# Antibody substitutions against an IrrE N-terminal-like domain

The target is an IrrE N-terminal-like domain-containing protein from Planctomycetota.

Target sequence: MTTSTSDEFATYLHPFRQLPNLQKRVLFVLKALPPDVQQDFLGDHRFRVELDNYEPGKGWTLFMPTPGPDGGGSRCVVLKPKLDAASEAFAQYVIAHEFAHAFLRNGGWGEITDVEEAADALAATWGFCRPVA

Starting antibody Fv, numbered sequentially along each chain: VH: DVQLQESGPSLVKPSQTLSLTCSVTGDSITSVKLSWIRKFPGNRLEYMGYVSSSGRTYYNPSLKSRISITRDTSKNQYYLDLNSVTTEDTATYYCANRYLDYWGQGTLVTVSA VL: DIVLTQSPATLSVTPGNSVSLSCRASQSIKDYLHWYQQKSHESPRLLIKYADERMSGIPSRFSGSGSGTDFTLSINSVETEDFGMYFCQQSRDVPYTFGGGTKLEIK

A model of the two together, with the target as the first chain:
């Protein structure tokens, strides 16, 4: 699943090497991000994309701590394996929504009061709206 | 193919600033990150830090107050400055790409009075 | 920092024999463990990435295994060009760290 353009994103795709549909969807969303968002992620070691299910349950992703006030912490997105079985549109929306969280975390959460609404709004500007029907 | 080459003085006096340049040549690949690594006498390797294309840096906490990594995109050059050196900073210094699969040849810097 | 402990420090082997080099991490690094070879007066050469993925151009006699905290580099039928230093490196968390190395030398 790696191409010449995906070489930049190889480290983010590695966790999904055994789930080629989910891997393709992660790559698709990464490539759809605006160039400044791509560069923000690529230049920041705190941004990672992981595959894990250490808290089984209904959710599609796992919660990760936000960056601390000193700029430390994590911008990691953790996807559960069951997302591989979801529809393409829904999986891409979930991934973009979590990437929106990761992007917004770069500046901290100081003035944001509804982080889920902000993440949805940002993902929508990237072309990934929540499927409703 | 990408090639990386370190350059700079091979001898630096204690308390001075060690300044090195990494030149990137070959394929016109713009590295998103360029890392510096050093190898001490006795074969201990230490990851020093990186600079990204957007100017974001990461510095190993062991060096945080003394290190600066910068770049000049027009020259495809990357710079390492290490302030207030001591003889314990004597090492071979390498630059490497984002995935640490392409390394320069290394340059030995000796810190002595 | 994540500490990587390599053993043995020195491994003497007759060419044609097989060897295994060990790297143990102080905490789980999943499969974010990479192996390098460094010969005298050369820069490190990446052999294996992500514990078991051999780099292009690396002979099939080299293989890697392990996950979590315990990792192994195996060299089947060591050849004379294989002698030198071997380092493991983790990329799970910053700062990235290296093992202390294993020197592979002729017996």
């Amino acid at each position: 699943m790696t191409t010449s353009t995906s070489d930049e994103f190889a480290t983010y795709l590695h966790p999904f090497r055994q789930l080629p549909n989910l891997q393709k969807r992660v790559l698709f969303v990464l490539k759809a991000l605006p160039p400044d968002v791509q560069q923000d992620f690529l230049g920041d070691h705190r941004f990672r994309v992981e595959l894990d299910n250490y808290e089984p349950g209904k959710g599609w992703t796992l919660f990760m701590p936000t960056p601390g006030p000193d700029g430390g912490g994590s911008r990691c997105v953790v996807l559960k394996p069951k997302l591989d079985a979801a529809s393409e549109a829904f999986a891409q929306y979930v991934i973009a929504h979590e990437f929106a969280h990761a992007f917004l975390r770069n500046g901290g959460w100081g003035e944001i009061t509804d982080v889920e609404e902000a993440a949805d709004a940002l993902a929508a500007t990237w072309g990934f709206c929540r499927p409703v029907a | 193919d990408v090639q990386l080459q370190e350059s700079g003085p091979s001898l630096v006096k204690p308390s001075q600033t060690l300044s090195l340049t990494c030149s990137v040549t070959g394929d016109s690949i713009t590295s998103v990150k360029l890392s510096w690594i050093r190898k001490f006498p006795g074969n201990r390797l230490e990851y020093m830090g990186y600079v990204s294309s957007s100017g974001r840096t990461y510095y190993n906490p062991s060096l945080k107050s003394r290190i600066s990594i910068t770049r000049d995109t027009s020259k495809n050059q990357y710079y390492l400055d290490l302030n207030s050196v001591t003889t314990e900073d004597t090492a071979t210094y390498y630059c490497a790409n984002r995935y640490l699969d392409y390394w320069g040849q290394g340059t030995l810097v000796t810190v002595s009075a | 920092d994540i500490v990587l402990t390599q053993s043995p420090a020195t491994l003497s082997v007759t060419p044609g024999n097989s060897v295994s080099l060990s790297c143990r991490a102080s905490q789980s690094i999943k499969d974010y463990l990479h192996w390098y070879q460094q010969k005298s007066h050369e820069s490190p050469r990446l052999l294996i990435k992500y514990a078991d993925e051999r780099m292009s151009g690396i002979p099939s006699r080299f293989s890697g295994s392990g996950s979590g905290t315990d990792f192994t580099l195996s060299i089947n039928s060591v050849e004379t060009e294989d002698f030198g230093m071997y380092f493991c490196q983790q990329s799970r968390d910053v700062p990235y760290t290296f093992g202390g190395g294993t020197k592979l030398e002729i017996k």

Every structure and effect described here is computed, and none comes from a binding measurement.

## Heavy-chain Ser52 to Asp, light-chain Arg92 to Tyr

What happens when one loop gains a negative charge and another loses a positive one? Ser52 (CDR-H2) rests against target Gly43. Arg92 (CDR-L3) forms a salt bridge with target Glu50, close to target Arg48.

Prediction: The variant ranks far worse than its parent, the starting design, and has no reliable pose. Aspartate may be unwelcome near target Asp44, and tyrosine cannot form the salt bridge, but either could be responsible.

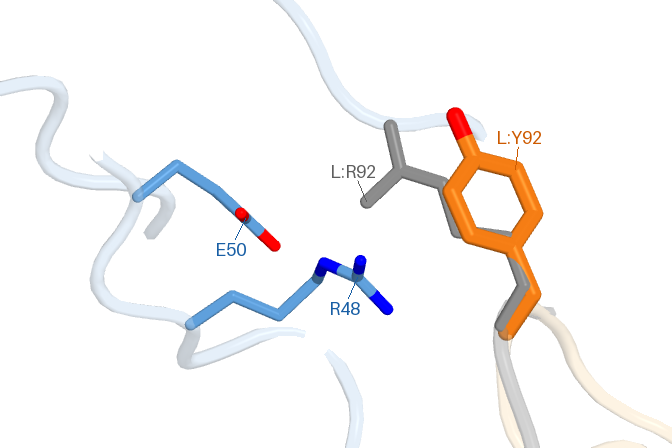
Light-chain Arg92 to Tyr beside target Arg48 and Glu50, with the old side chain gray, the new one orange and target residues blue. Only one of the repeated predictions is pictured each time, with dashes for its possible hydrogen bonds; the text counts only contacts that most of the models share.

## Heavy-chain Lys33 to Asn, Arg56 to Ile

Does the heavy chain need these positive charges? Lys33 (CDR-H1) lies against target Gly43. Arg56 (CDR-H2) pairs with target Asp44, though target Arg46 and Arg75 are nearby.

Prediction: Predicted affinity decreases. Asn33 hydrogen-bonds to the backbone of target Leu42 and Ile56 meets target Asp40, but the pose shifts and heavy-chain Tyr50 loses a hydrogen bond to target His45. This acidic stretch may prefer a positive partner.

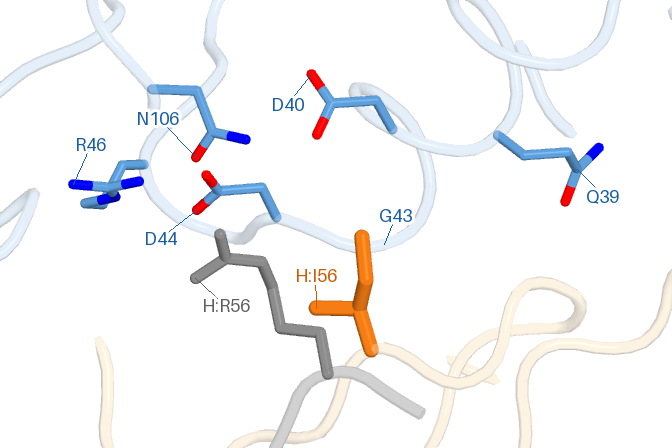
Heavy-chain Arg56 to Ile near target Asp40, Asp44 and Arg46.

## Heavy-chain Val32 to Thr, light-chain Tyr50 to Phe

What comes of adding one hydroxyl and removing another? Val32 (CDR-H1) contacts target Leu42, and Tyr50 (CDR-L2) sits against target His14.

Prediction: The calculation favors this variant, which becomes the parent. Thr32 lies against target Glu8, while Phe50 covers target Thr11 and His14. Threonine's polarity plausibly suits a glutamate neighbor, though the two effects are not separated.

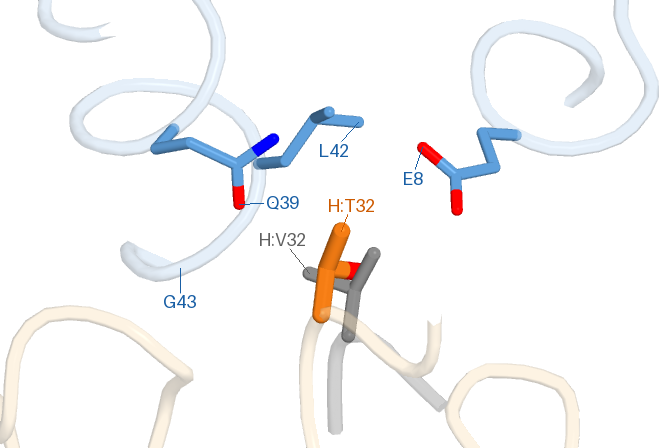
Heavy-chain Val32 to Thr near target Glu8 and Leu42.

## Light-chain Phe50 to Tyr, Val94 to Ala

How do a restored hydroxyl and a smaller side chain combine? Phe50 touches target Thr11 and His14, and Val94 (CDR-L3) touches target His45.

Prediction: The ranking is about the same, so the parent stays. Tyr50 hydrogen-bonds to target Thr11 and keeps His14, while Ala94 still reaches target His45. Either ring seems workable at position 50.

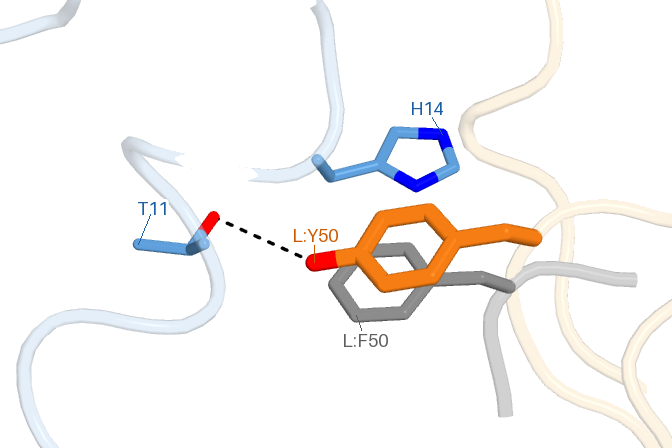
Light-chain Phe50 to Tyr beside target Thr11 and His14.

## Heavy-chain Ser53 to His, Arg98 to Thr

How much do these polar contacts matter? Ser53 (CDR-H2) hydrogen-bonds to target Gln39. Arg98 (CDR-H3) lies against target Leu42, bonding to its backbone and to target Tyr12.

Prediction: Predicted affinity is essentially unchanged, and neither substitution is kept. His53 only grazes target Gln39 and Thr98 has no lasting contact. Heavy-chain Tyr102 picks up target Met1, but the contacts do not really explain this tolerance.

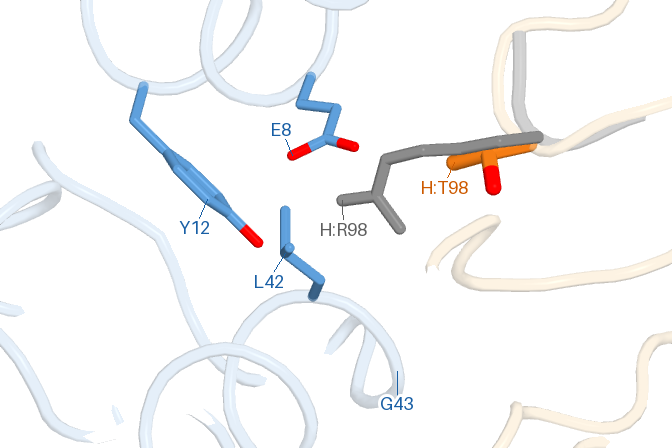
Heavy-chain Arg98 to Thr near target Glu8, Tyr12 and Leu42.

## Light-chain Arg92 to Thr

Can a short, neutral residue serve here? Arg92 pairs with target Glu50 but also lies near the positive target Arg48.

Prediction: This is a poorer predicted binder and is set aside. Thr92 makes no stable contact, and light-chain Asp93 loses its salt bridge to target Arg48. Arginine may help hold this loop against the target.

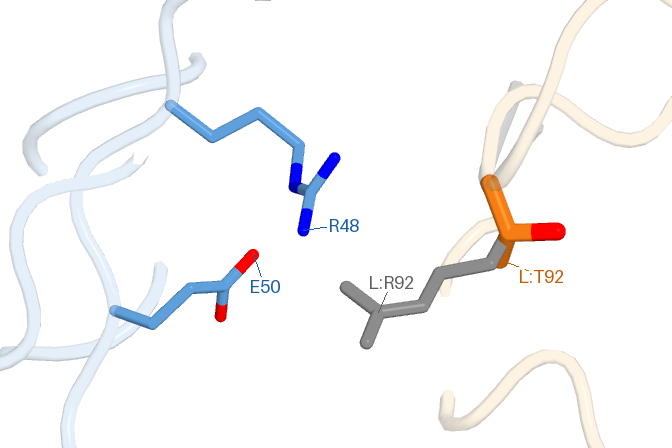
Light-chain Arg92 to Thr beside target Arg48 and Glu50.

## Heavy-chain Tyr58 to Ser, light-chain Val94 to Thr

Can the neighbors of target His45 be more polar? Tyr58 (CDR-H2) and Val94 both press against that histidine.

Prediction: By the model, the variant is far less likely to bind, and no dependable pose emerges. Losing an aromatic ring and a nonpolar surface together probably leaves target His45 poorly enclosed.

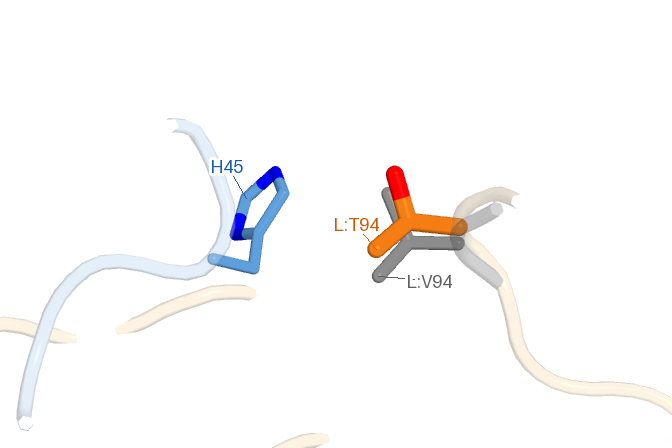
Light-chain Val94 to Thr near target His45, with the variant laid onto the parent's pose.

## Heavy-chain Tyr99 to Asn

What does a smaller CDR-H3 residue do? In the parent, Tyr99 lies against target Glu8 and Thr11 and hydrogen-bonds to the backbone of target Glu8 and Ala10.

Prediction: Predicted affinity increases, and Asn99 is carried forward. It scarcely touches the target, but heavy-chain Arg98 gains hydrogen bonds to target Thr11 and the Glu8 backbone. Removing the ring seems to make room for that arginine, although light-chain Asp93 loses its salt bridge to target Arg48.

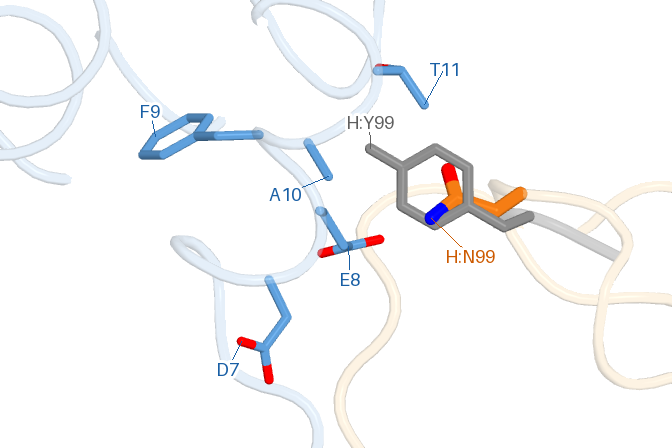
Heavy-chain Tyr99 to Asn along target Asp7 to Thr11.

## Light-chain Tyr32 to Arg, Glu53 to Ala

How does a more positive light chain fare? Tyr32 (CDR-L1) brushes target Pro15, Val49 and Glu50. Glu53 (CDR-L2) hydrogen-bonds to target His14.

Prediction: It ranks worse, and the parent stands. Arg32 bonds to target Thr11, while Ala53 hardly reaches target His14. Heavy-chain Arg98 loses its bond to that same Thr11, so the arginines may compete.

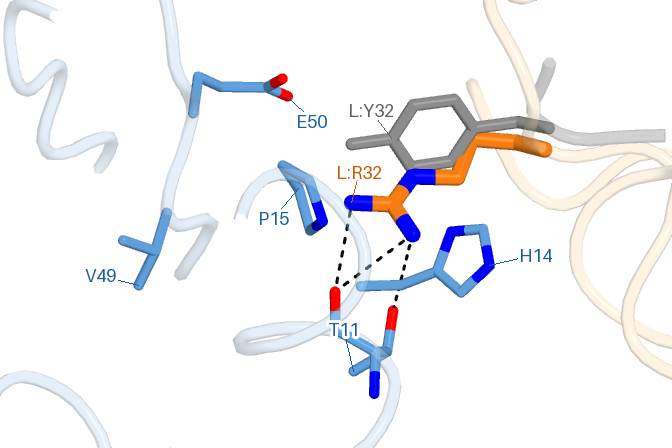
Light-chain Tyr32 to Arg near target Thr11, Pro15 and Glu50.

## Heavy-chain Ser28 to Gln, Thr30 to Pro

Does the target's N-terminus offer CDR-H1 anything? Ser28 and Thr30 lightly touch target Thr2 and Thr3, respectively.

Prediction: The calculation shows no clear preference, so the parent is retained. Gln28 reaches target Met1 and Thr2, Pro30 makes no lasting contact, and heavy-chain Ser31 and Thr32 gain bonds to target Glu8. A chain end may be too mobile to offer much grip.

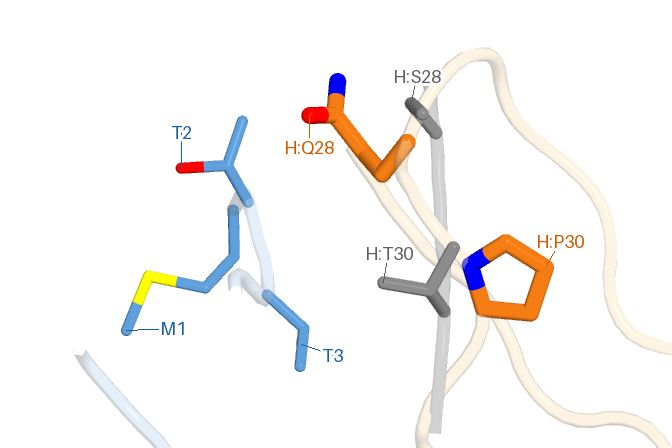
Heavy-chain Ser28 to Gln and Thr30 to Pro near target Met1, Thr2 and Thr3.

## Light-chain Lys30 to Tyr

Can a ring replace a charge? Lys30 (CDR-L1) forms a salt bridge with target Glu50.

Prediction: The substitution is disfavored by the calculation and dropped. Tyr30 finds no stable contact, and heavy-chain Thr32 and Arg98 lose packing against target Glu8. The charge pair likely helps seat the whole antibody.

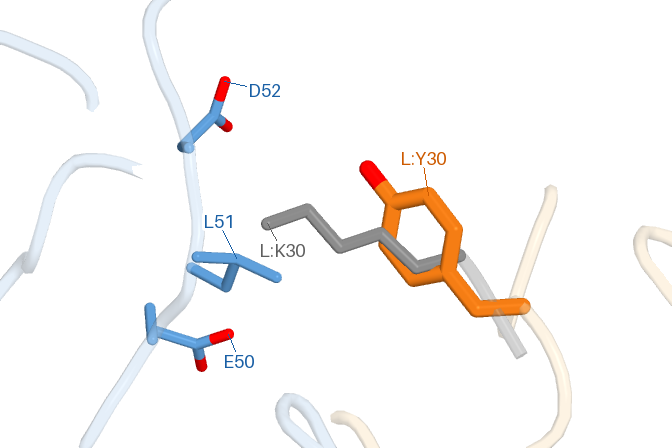
Light-chain Lys30 to Tyr near target Glu50 and Asp52.

## Heavy-chain Ser53 to Lys

What does a long, charged side chain do here? Ser53 hydrogen-bonds to target Gln39.

Prediction: The variant ranks level with the parent and is not adopted. Lys53 rests against target Gln39 without the hydrogen bond. Together with the histidine variant, this suggests a permissive position.

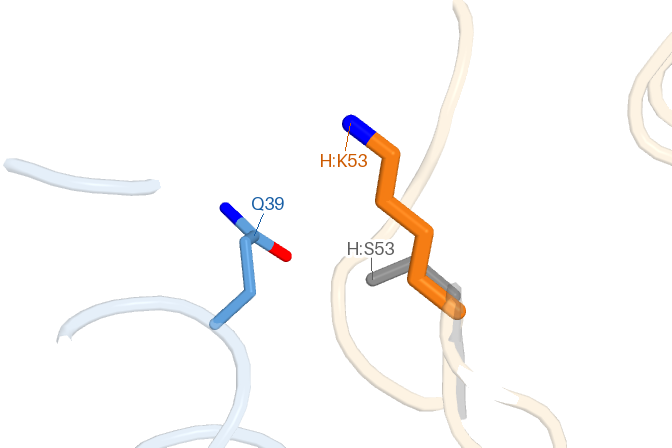
Heavy-chain Ser53 to Lys beside target Gln39.

## Light-chain Phe50 to Leu, Val94 to Asn

Will the target's histidines accept different partners? Phe50 lies against target His14 and Thr11, and Val94 against target His45.

Prediction: Predicted affinity decreases sharply, with no trustworthy pose. Leucine lacks a flat ring, and asparagine makes a nonpolar contact polar. The latter echoes the Thr94 variant, but neither was tested alone.

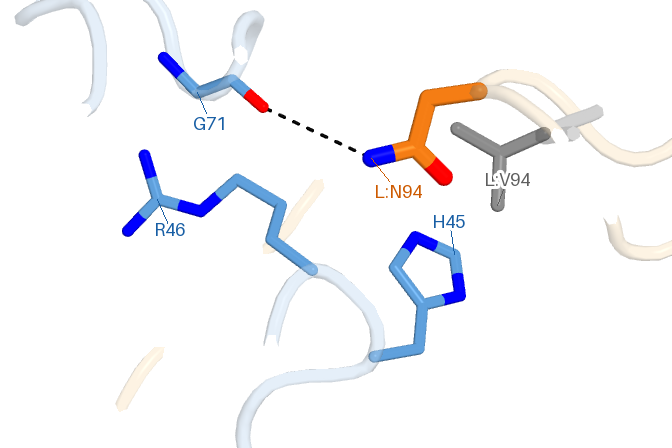
Light-chain Val94 to Asn near target His45 and Arg46.

## Heavy-chain Lys33 to Arg, light-chain Phe50 to Tyr

Do close chemical relatives make a difference? Lys33 contacts target Gly43, and Phe50 contacts target Thr11 and His14.

Prediction: The variant is a better predicted binder and becomes the parent. Arg33 bonds to the backbone of target Leu42 and lies across Gly43 and His45, while Tyr50 keeps target His14. Heavy-chain Ser31 and Thr32 gain bonds to target Glu8, though light-chain Arg92 loses its salt bridge. Arginine's reach and flat tip plausibly help, but the pair shares the credit.

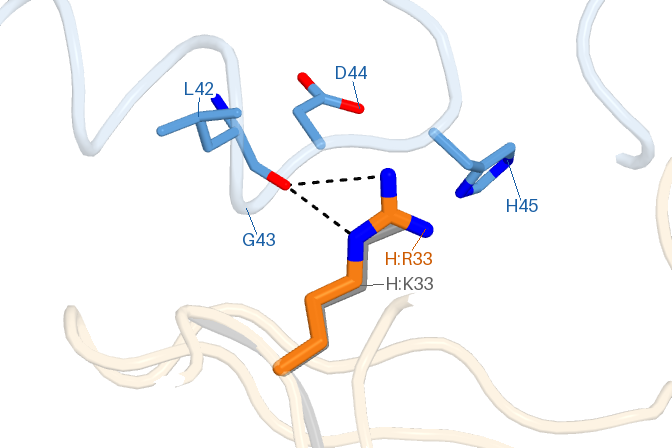
Heavy-chain Lys33 to Arg beside target Leu42, Gly43 and His45.

## Heavy-chain Arg33 to His, light-chain Arg92 to Lys

Can other basic residues stand in for arginine? Arg33 spans target Leu42, Gly43 and His45. Arg92 now merely sits near target Arg48.

Prediction: The model finds this variant less likely to bind, so both arginines stay. His33 only skims target Leu42 and Gly43, Lys92 bonds through its backbone to target Arg48, and heavy-chain contacts with target Glu8 and Thr11 thin out. Histidine may be too short.

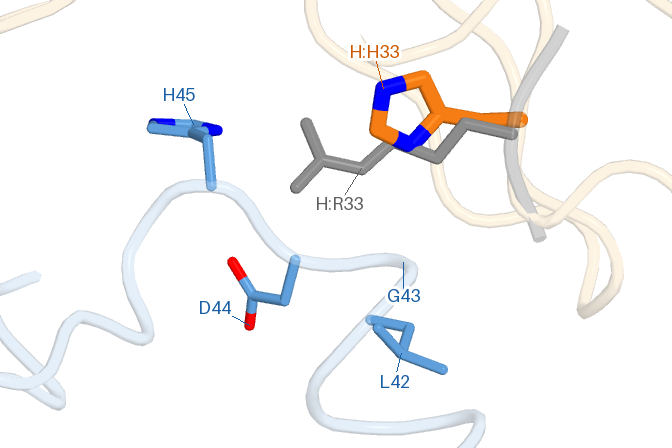
Heavy-chain Arg33 to His near target Leu42, Gly43 and His45.

## Heavy-chain Tyr50 to Leu, Arg56 to Lys

Is it enough to preserve hydrophobicity and charge? Tyr50 (CDR-H2) lies against target His45, bonding to it and to the backbone of target Gly43 and His45. Arg56 pairs with target Asp40 and Asp44 and bonds to Asn106.

Prediction: The variant is strongly disfavored by the calculation, and its pose is uncertain. Leucine cannot supply tyrosine's hydrogen bonds, making it the likelier cause, though lysine may contribute.

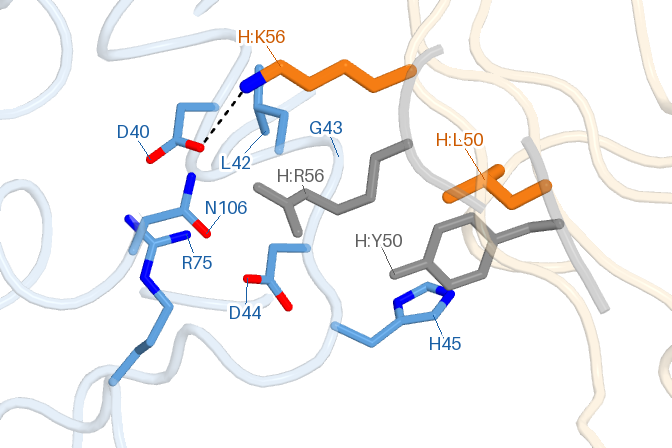
Heavy-chain Tyr50 to Leu and Arg56 to Lys near target Asp40, Asp44 and His45.

## Heavy-chain Thr32 to Ala, Arg56 to Ser

What happens when both side chains shrink? Thr32 touches and hydrogen-bonds to target Glu8 and Leu42. Arg56 engages target Asp40, Asp44 and Asn106, near target Arg46 and Arg75.

Prediction: Predicted affinity holds about steady, and the parent is kept. Ala32 retains a backbone bond to target Glu8 and contact with Leu42, while Ser56 only brushes target Gly43. Nearby positive charges may offset Arg56's salt bridges, so its loss alone need not explain the Ile56 variant.

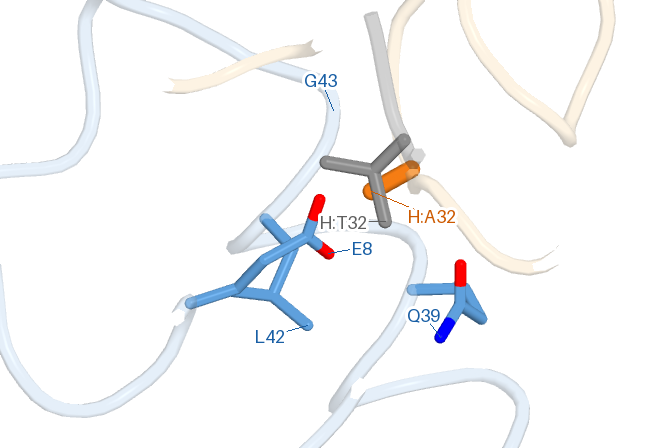
Heavy-chain Thr32 to Ala near target Glu8 and Leu42.

## What this target wants

The best design carries heavy-chain Val32 to Thr, Lys33 to Arg and Tyr99 to Asn, with the light chain back at its starting sequence. It ranks far better than the start, and its predicted interface is confident.

Final sequence: VH: DVQLQESGPSLVKPSQTLSLTCSVTGDSITSTRLSWIRKFPGNRLEYMGYVSSSGRTYYNPSLKSRISITRDTSKNQYYLDLNSVTTEDTATYYCANRNLDYWGQGTLVTVSA VL: DIVLTQSPATLSVTPGNSVSLSCRASQSIKDYLHWYQQKSHESPRLLIKYADERMSGIPSRFSGSGSGTDFTLSINSVETEDFGMYFCQQSRDVPYTFGGGTKLEIK

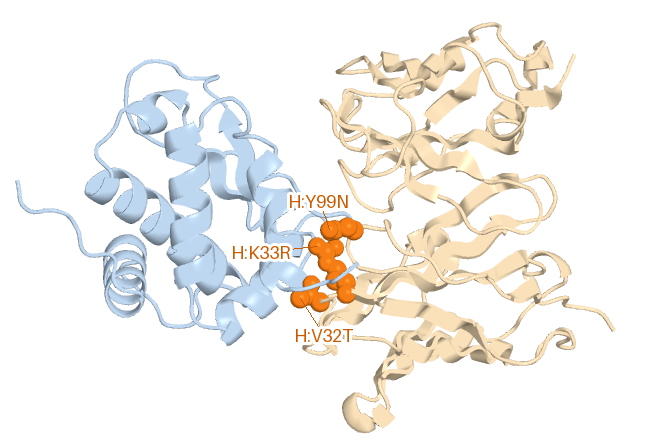
The final complex, with the target pale blue, the antibody pale orange and side chains that differ from the start as orange spheres.

Around target Leu42 to His45, the predictions favor tyrosines at heavy-chain 50 and 58, arginine at heavy-chain 33, and a small nonpolar residue at light-chain 94. Near target Glu8 and Thr11, they favor a small residue at heavy-chain 32 and asparagine over tyrosine at heavy-chain 99.

On the light chain, they favor an aromatic ring at position 50 against target His14, Lys30 opposite target Glu50, and arginine at 92, although its contacts do not fully explain why. Heavy-chain 28, 30 and 53 look permissive, and heavy-chain Arg56 and Arg98 can each be replaced in some combinations.

The predictions argue against removing the rings around either target histidine, making light-chain 94 polar, or placing an acid at heavy-chain 52. Those warnings all come from paired substitutions, so each position's share remains uncertain.